Engineer: A phenylalanine on a loop stands out at this site. The target is an Ig-like domain-containing protein from Rhabditida, possibly just one domain of it.

The target sequence is MEDGSSPSRRPYIRLTSFLNNVTKNAGDEVRFKCEAAGNPLPLQFSWLKNHAPVEKNRKTKIKNREYWSRLVITDLEVLDSGYYQCVVSNSFASVNTTAVLRN

The starting minibinder is QNLGYNINIQPVSSDGSTVIKASFTKEQLLKLLKIDAKDLSKKEVIKAAKKVFEDLGAEVIAKYQEDNDVYQVMITVDENTKKKVLKYLRQ

Backbone model:
């Protein structure tokens, strides 16, 4: 009988993309895409604006997949400006990437 | 200032490796790589960028990000390779 452990896969988490600073005009749209790899799964994606969770509403949409998340904000206003952060975590650790949206 | 692009240096989350991150327009990246040809496909541009930094001894992830029309490189380095990569990026 095997000893109950498989050949171990070293746990890790890392970003495979990062957010870019962007400058936009009022009424424009912004798309942020956050990509990562890691083990163990699943990867959890969270979006922050100015250190608080991004509010989901009619102009703000988040799409999550196994290895990436996308934040889309439409009809941009000055108040949408700020620091945007994607935090990716698994049971082992977390990583993040941050960018500035200027409107 | 004369680079036209920004360089960001961060530890990789899990193992403490150093990652150098940079984003480029096509024009900026081709200028950095000293490539005069302008008709390269996105795949060809990515391949050229990876080769340059891999030849410096780094591990490279290079991607085209459609949403922003930029090329991203994430260059994983040790201390010796870090100096070579930064020198290249800052030329």
């Amino acid at each position: 009988m095997e000893d109950g452990s498989s050949p171990s896969r070293r746990p890790y988490i890392r970003l495979t993309s990062f957010l870019n600073n962007v400058t936009k005009n009022a009424g424009d749209e912004v798309r942020f895409k956050c990509e990562a790899a890691g083990n163990p799964l699943p990867l959890q994606f969270s979006w922050l604006k100015n250190h608080a969770p991004v509010e989901k509403n009619r102009k703000t949409k988040i799409k999550n997949r196994e290895y990436w998340s996308r934040l889309v904000i439409t009809d941009l206003e000055v108040l949408d400006s700020g620091y945007y952060q994607c935090v990716v975590s698994n049971s082992f650790a977390s990583v993040n990437t941050t960018a500035v949206l200027r409107n | 200032q004369n680079l036209g692009y920004n360089i960001n240096i961060q530890p990789v989350s899990s193992d403490g490796s150093t990652v150098i991150k940079a984003s480029f327009t096509k024009e900026q990246l081709l200028k950095l790589l000293k490539i005069d040809a302008k008709d390269l496909s996105k795949k060809e541009v990515i391949k050229a960028a990876k080769k340059v930094f891999e030849d410096l001894g780094a591990e490279v992830i290079a991607k085209y990000q459609e949403d922003n029309d930029v090329y991203q490189v994430m260059i994983t380095v040790d201390e010796n390779t870090k100096k070579k990569v930064l020198k290249y990026l800052r030329q």

Analyst: That residue is the target's Phe18. All structures and outcomes here are computed, with each verdict resting on a predicted interface's score instead of an experiment.

Engineer: The first trial changes the binder by S13D and S23R. What do those serines touch?

Analyst: Ser13, in a loop, has no steady partner, while Ser23, on strand 2, lies against the target's Phe18 and hydrogen-bonds to its Asn20. The pair is far inferior by the score, with no reliable binding pose. Arginine may crowd a spot that fits serine, though either change could be responsible.

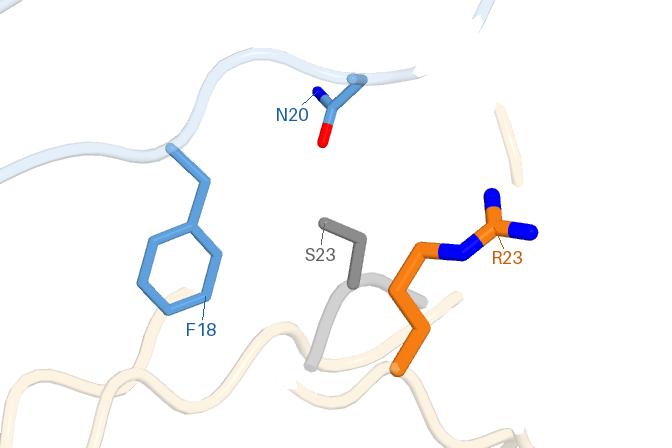
S23R near the target's Phe18 and Asn20, with the old side chain gray, the new orange and target residues blue. Only one of the repeated predictions is pictured each time, with dashes for its possible hydrogen bonds; some don't hold up in repeat predictions, and the text doesn't count them.

Engineer: What about D67E with Q72R?

Analyst: Loop residue Asp67 touches the target's Arg31 and forms a salt bridge with its Arg70. Gln72, on strand 4, rests on Phe18 and hydrogen-bonds to its backbone. These changes are predicted to be very harmful, leaving the pose uncertain. Both lengthen side chains, perhaps upsetting the polar contacts.

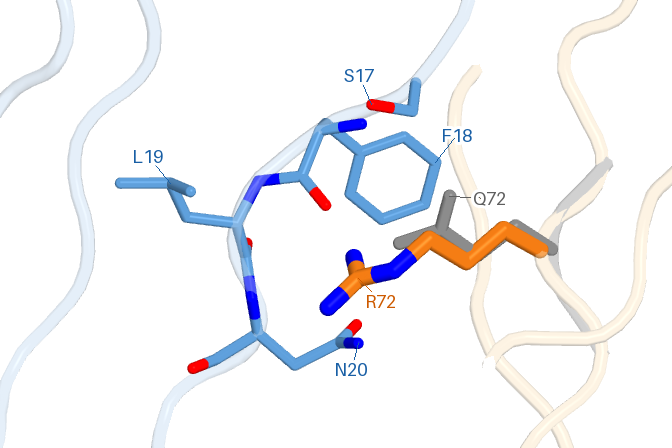
Q72R overlaid near target residues Ser17 to Asn20.

Engineer: And S13I alone?

Analyst: Ser13 has no stable contact to lose, and the change is predicted to be harmless. Isoleucine finds no partner either, so the starting sequence remains the working design.

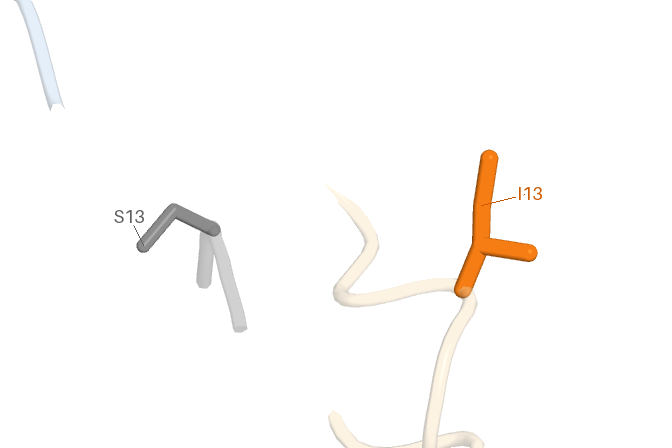
S13I, with no target residue close enough to draw.

Engineer: How about S13M with M74Q?

Analyst: Unlike Ser13, Met74 on strand 4 covers a stretch of the target, Leu15 through Phe18. The pair is expected to reduce affinity sharply, and no dependable pose emerges. Polar glutamine probably replaces that hydrophobic cover poorly.

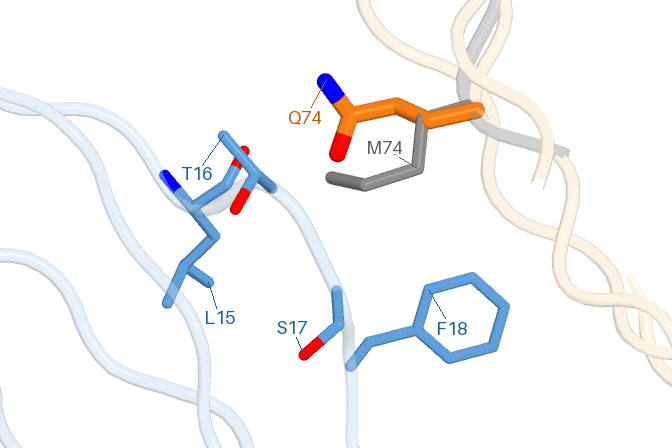
M74Q overlaid near target residues Leu15 to Phe18.

Engineer: Suppose we take Q72H with M74V.

Analyst: Both original residues contact the target's Phe18. Replacing them is predicted to destabilize the complex greatly, with no clear docking. Valine lacks methionine's reach, and histidine may miss the backbone hydrogen bond.

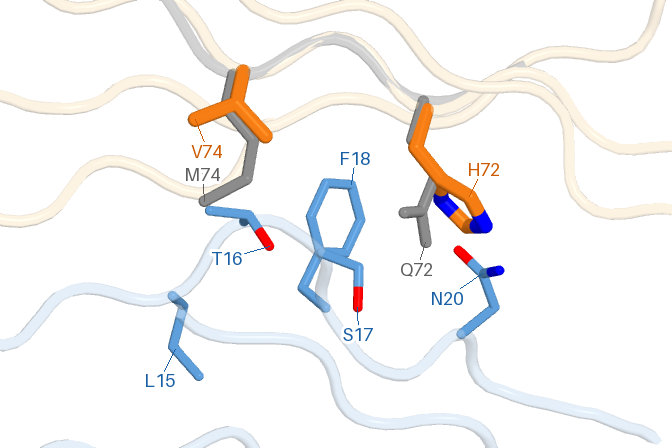
M74V and Q72H overlaid near target residues Leu15 to Phe18 and Asn20.

Engineer: What do S14E and S23Y do?

Analyst: The binder's loop Ser14 has no regular contact, while Ser23 meets the target's Phe18 and Asn20. By the score, this variant is far inferior, and its placement is unresolved. Tyrosine may be too bulky, as arginine may have been, but neither is tested alone.

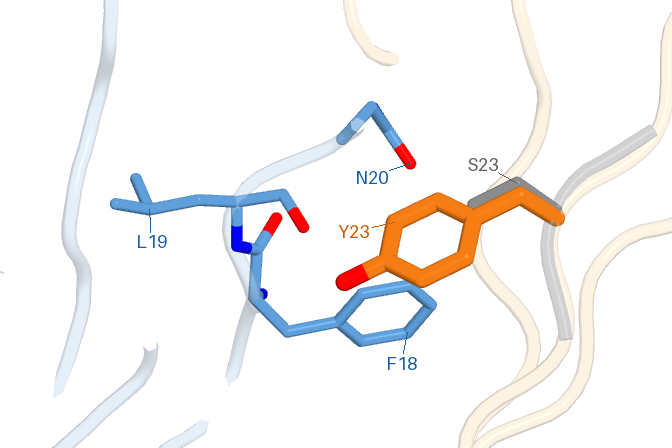
S23Y overlaid near the target's Phe18, Leu19 and Asn20.

Engineer: And Q10F with Q72V?

Analyst: Gln10, on strand 1, makes no lasting contact, whereas Gln72 bonds to the target's Phe18 backbone. Together the changes are predicted to be very harmful, yielding no trustworthy pose. Valine's side chain cannot hydrogen-bond, which may contribute.

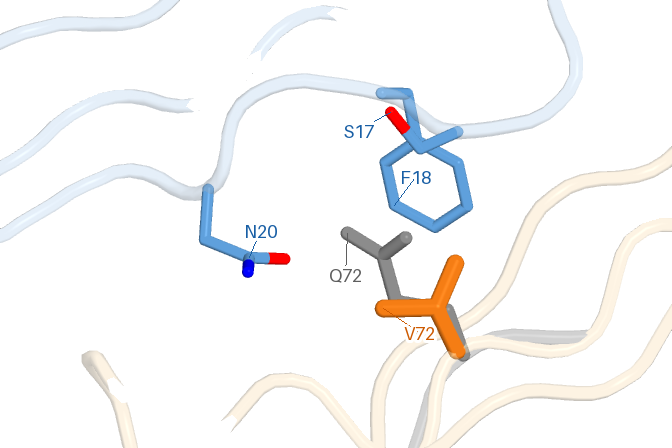
Q72V overlaid near the target's Ser17, Phe18 and Asn20.

Engineer: What happens with K21Q?

Analyst: Lys21, on strand 2, leans on the target's Phe18. This change is expected to enhance affinity greatly and enters the working design. Glutamine keeps that contact, and the gains appear elsewhere. The binder's Val12 now packs against the target's Leu15 and shares a backbone hydrogen bond with it, while Ser13 meets the target's Arg14. Removing a positive charge may let the binder settle closer, though the contacts do not establish why.

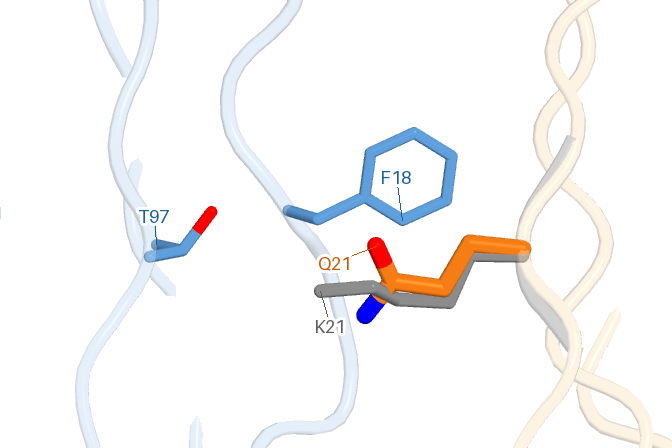
K21Q near the target's Phe18 and Thr97.

Engineer: From there, what about S13A with Q65D?

Analyst: Ser13 now touches the target's Arg14, and Gln65, on strand 3, hydrogen-bonds to its Glu35. The score is essentially unchanged, so neither change is kept. Alanine preserves the Arg14 contact. Asp65 bonds to the target's Asn20 instead, while Gln72 loses its own bond there, possibly an even trade.

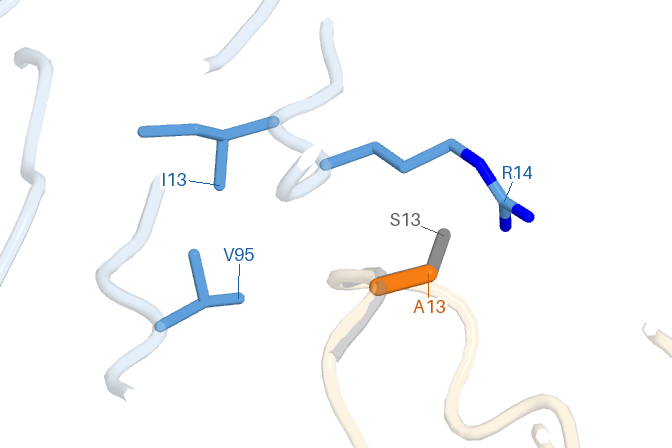
S13A near the target's Ile13, Arg14 and Val95.

Engineer: And V12L with Q65N?

Analyst: Val12, in the loop, holds the target's Leu15 through backbone and packing, and Gln65 bonds to its Glu35. The pair is superior by the score, and both carry forward. Leu12 keeps both interactions, while Asn65 only grazes the target's Asn20. Asp67 loses its salt bridge and Met74 its Leu15 contact. Leucine may fit more snugly, but the contacts do not explain the gain.

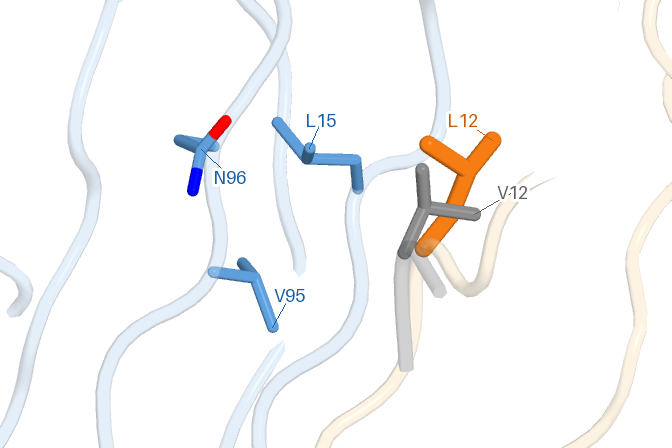
V12L near the target's Leu15, Val95 and Asn96.

Engineer: How does Q10N fare?

Analyst: Gln10 now brushes the target's Asn96 and Thr97. The change is predicted to be harmful and is dropped. Asparagine makes no steady contact, so its shorter reach may cost a light but useful touch.

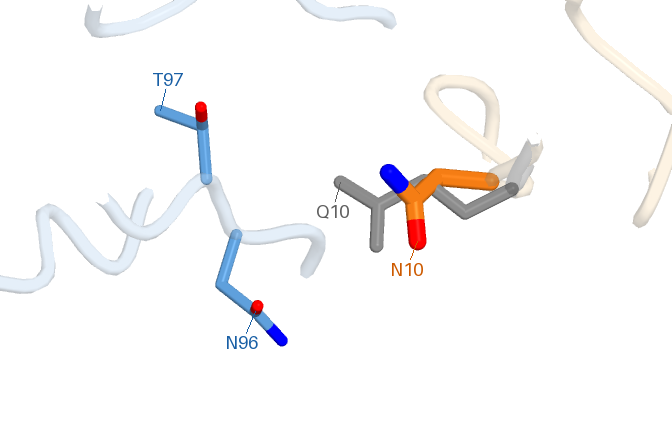
Q10N near the target's Asn96 and Thr97.

Engineer: What about D67Y with Q72F?

Analyst: Asp67 rests against the target's Arg31, and Gln72 hydrogen-bonds to its Asn20 and Phe18 backbone. The pair is predicted to destabilize the complex severely, with no credible pose. Phenylalanine can make neither bond, and both rings may crowd the interface.

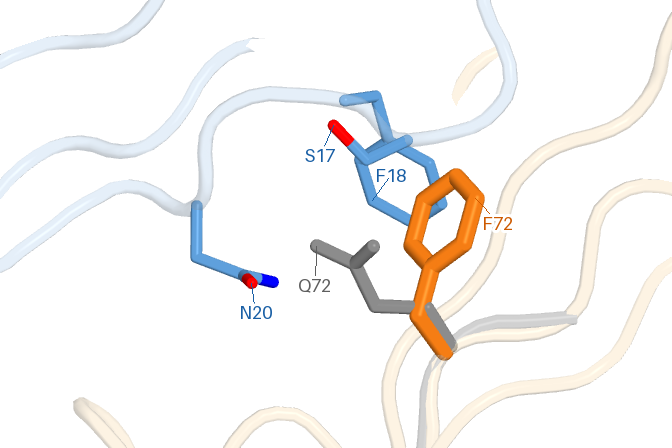
Q72F overlaid near the target's Ser17, Phe18 and Asn20.

Engineer: And S13E with V73H?

Analyst: Ser13 contacts the target's Arg14, while Val73, on strand 4, just skims its Phe18. A large reduction in affinity is expected. His73 still skims Phe18 and Asp67 regains its salt bridge, but Glu13 leaves Arg14 despite their opposite charges. Leu12 loses its hold on the target's Leu15, and Ser14 its backbone bond to the target's Ile13. That loop's detachment probably explains the drop, whichever change triggers it.

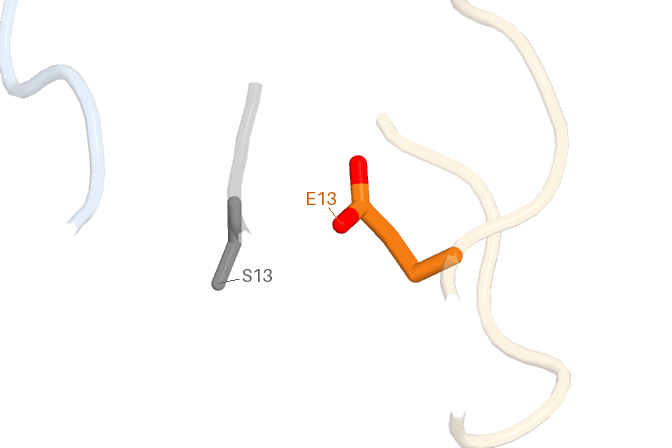
S13E, with no target residue close enough to draw.

Engineer: What comes of S13I with Q72N?

Analyst: Ser13 sits against the target's Arg14, and Gln72 packs with Phe18, bonding to its backbone and to Asn20. The pair is predicted to be helpful and joins the working design. The binder's Ile13 stays on Arg14. Asn72 gives up the backbone bond but keeps the other contacts, and Asn65 gains a bond to Asn20. A shorter amide may make room for that, or isoleucine may pack better. Neither can claim the credit, since S13I was neutral alone only before this position reached the target.

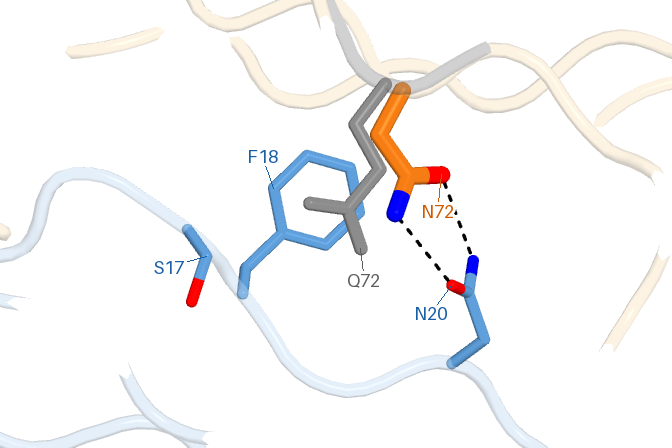
Q72N near the target's Ser17, Phe18 and Asn20.

Engineer: How about I61T with V70F?

Analyst: Ile61, on strand 3, packs against the target's Thr16, and Val70, on strand 4, lightly touches its Asn20. The variant is far inferior by the score, with no settled pose. Lost hydrophobic packing or crowding around Asn20 could account for it.

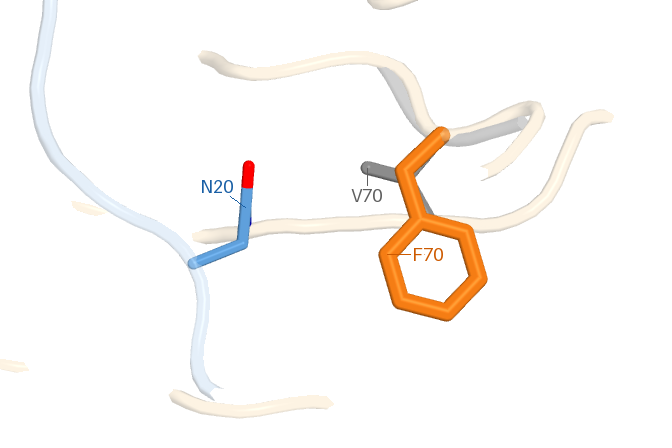
V70F overlaid near the target's Asn20.

Engineer: And Q21D with N68F?

Analyst: Gln21 lies on the target's Phe18, and loop residue Asn68 grazes its Asn20 and Val22. These changes are predicted to be very harmful, and the docking becomes unreliable. Short, charged aspartate may suit the Phe18 ring poorly, or the added phenylalanine may not fit.

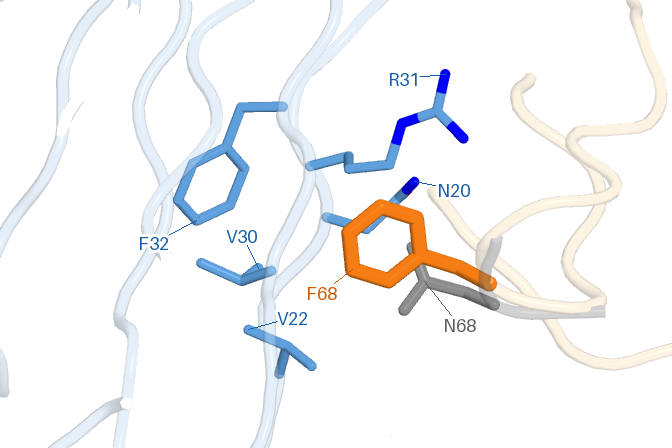
N68F near the target's Asn20, Val22, Val30, Arg31 and Phe32.

Engineer: Which design is best overall?

Analyst: The one carrying V12L, S13I, K21Q, Q65N and Q72N. It is far superior to the start by the score, with a confidently predicted interface.

Its sequence is QNLGYNINIQPLISDGSTVIQASFTKEQLLKLLKIDAKDLSKKEVIKAAKKVFEDLGAEVIAKYNEDNDVYNVMITVDENTKKKVLKYLRQ

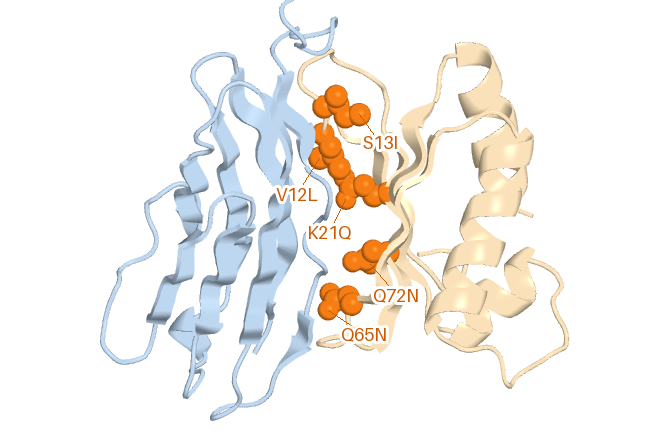
The final complex, target pale blue and binder pale orange, with changed side chains as orange spheres.

Engineer: So what does this target want?

Analyst: The predictions favor surrounding its Phe18 with uncharged side chains: glutamine at binder position 21, asparagine at 72 and methionine at 74, which again spans Leu15 through Phe18. Its Asn20 takes small polar partners, Ser23, Asn65 and Asn72. The binder's loop at 12 to 14 should keep its backbone bonds to the target's Ile13 and Leu15, with leucine at 12 and isoleucine at 13 supplying packing. Ile61 and Lys63 hold the target's Thr16, Lys63 also pairs with its Glu35, and Asp67 rests on its Arg31.

The predictions disfavor shortening Gln10. They also argue against bulky residues around the target's Asn20, replacing Met74, and acidic residues at binder positions 13, 14 or 21, though those warnings all come from paired changes.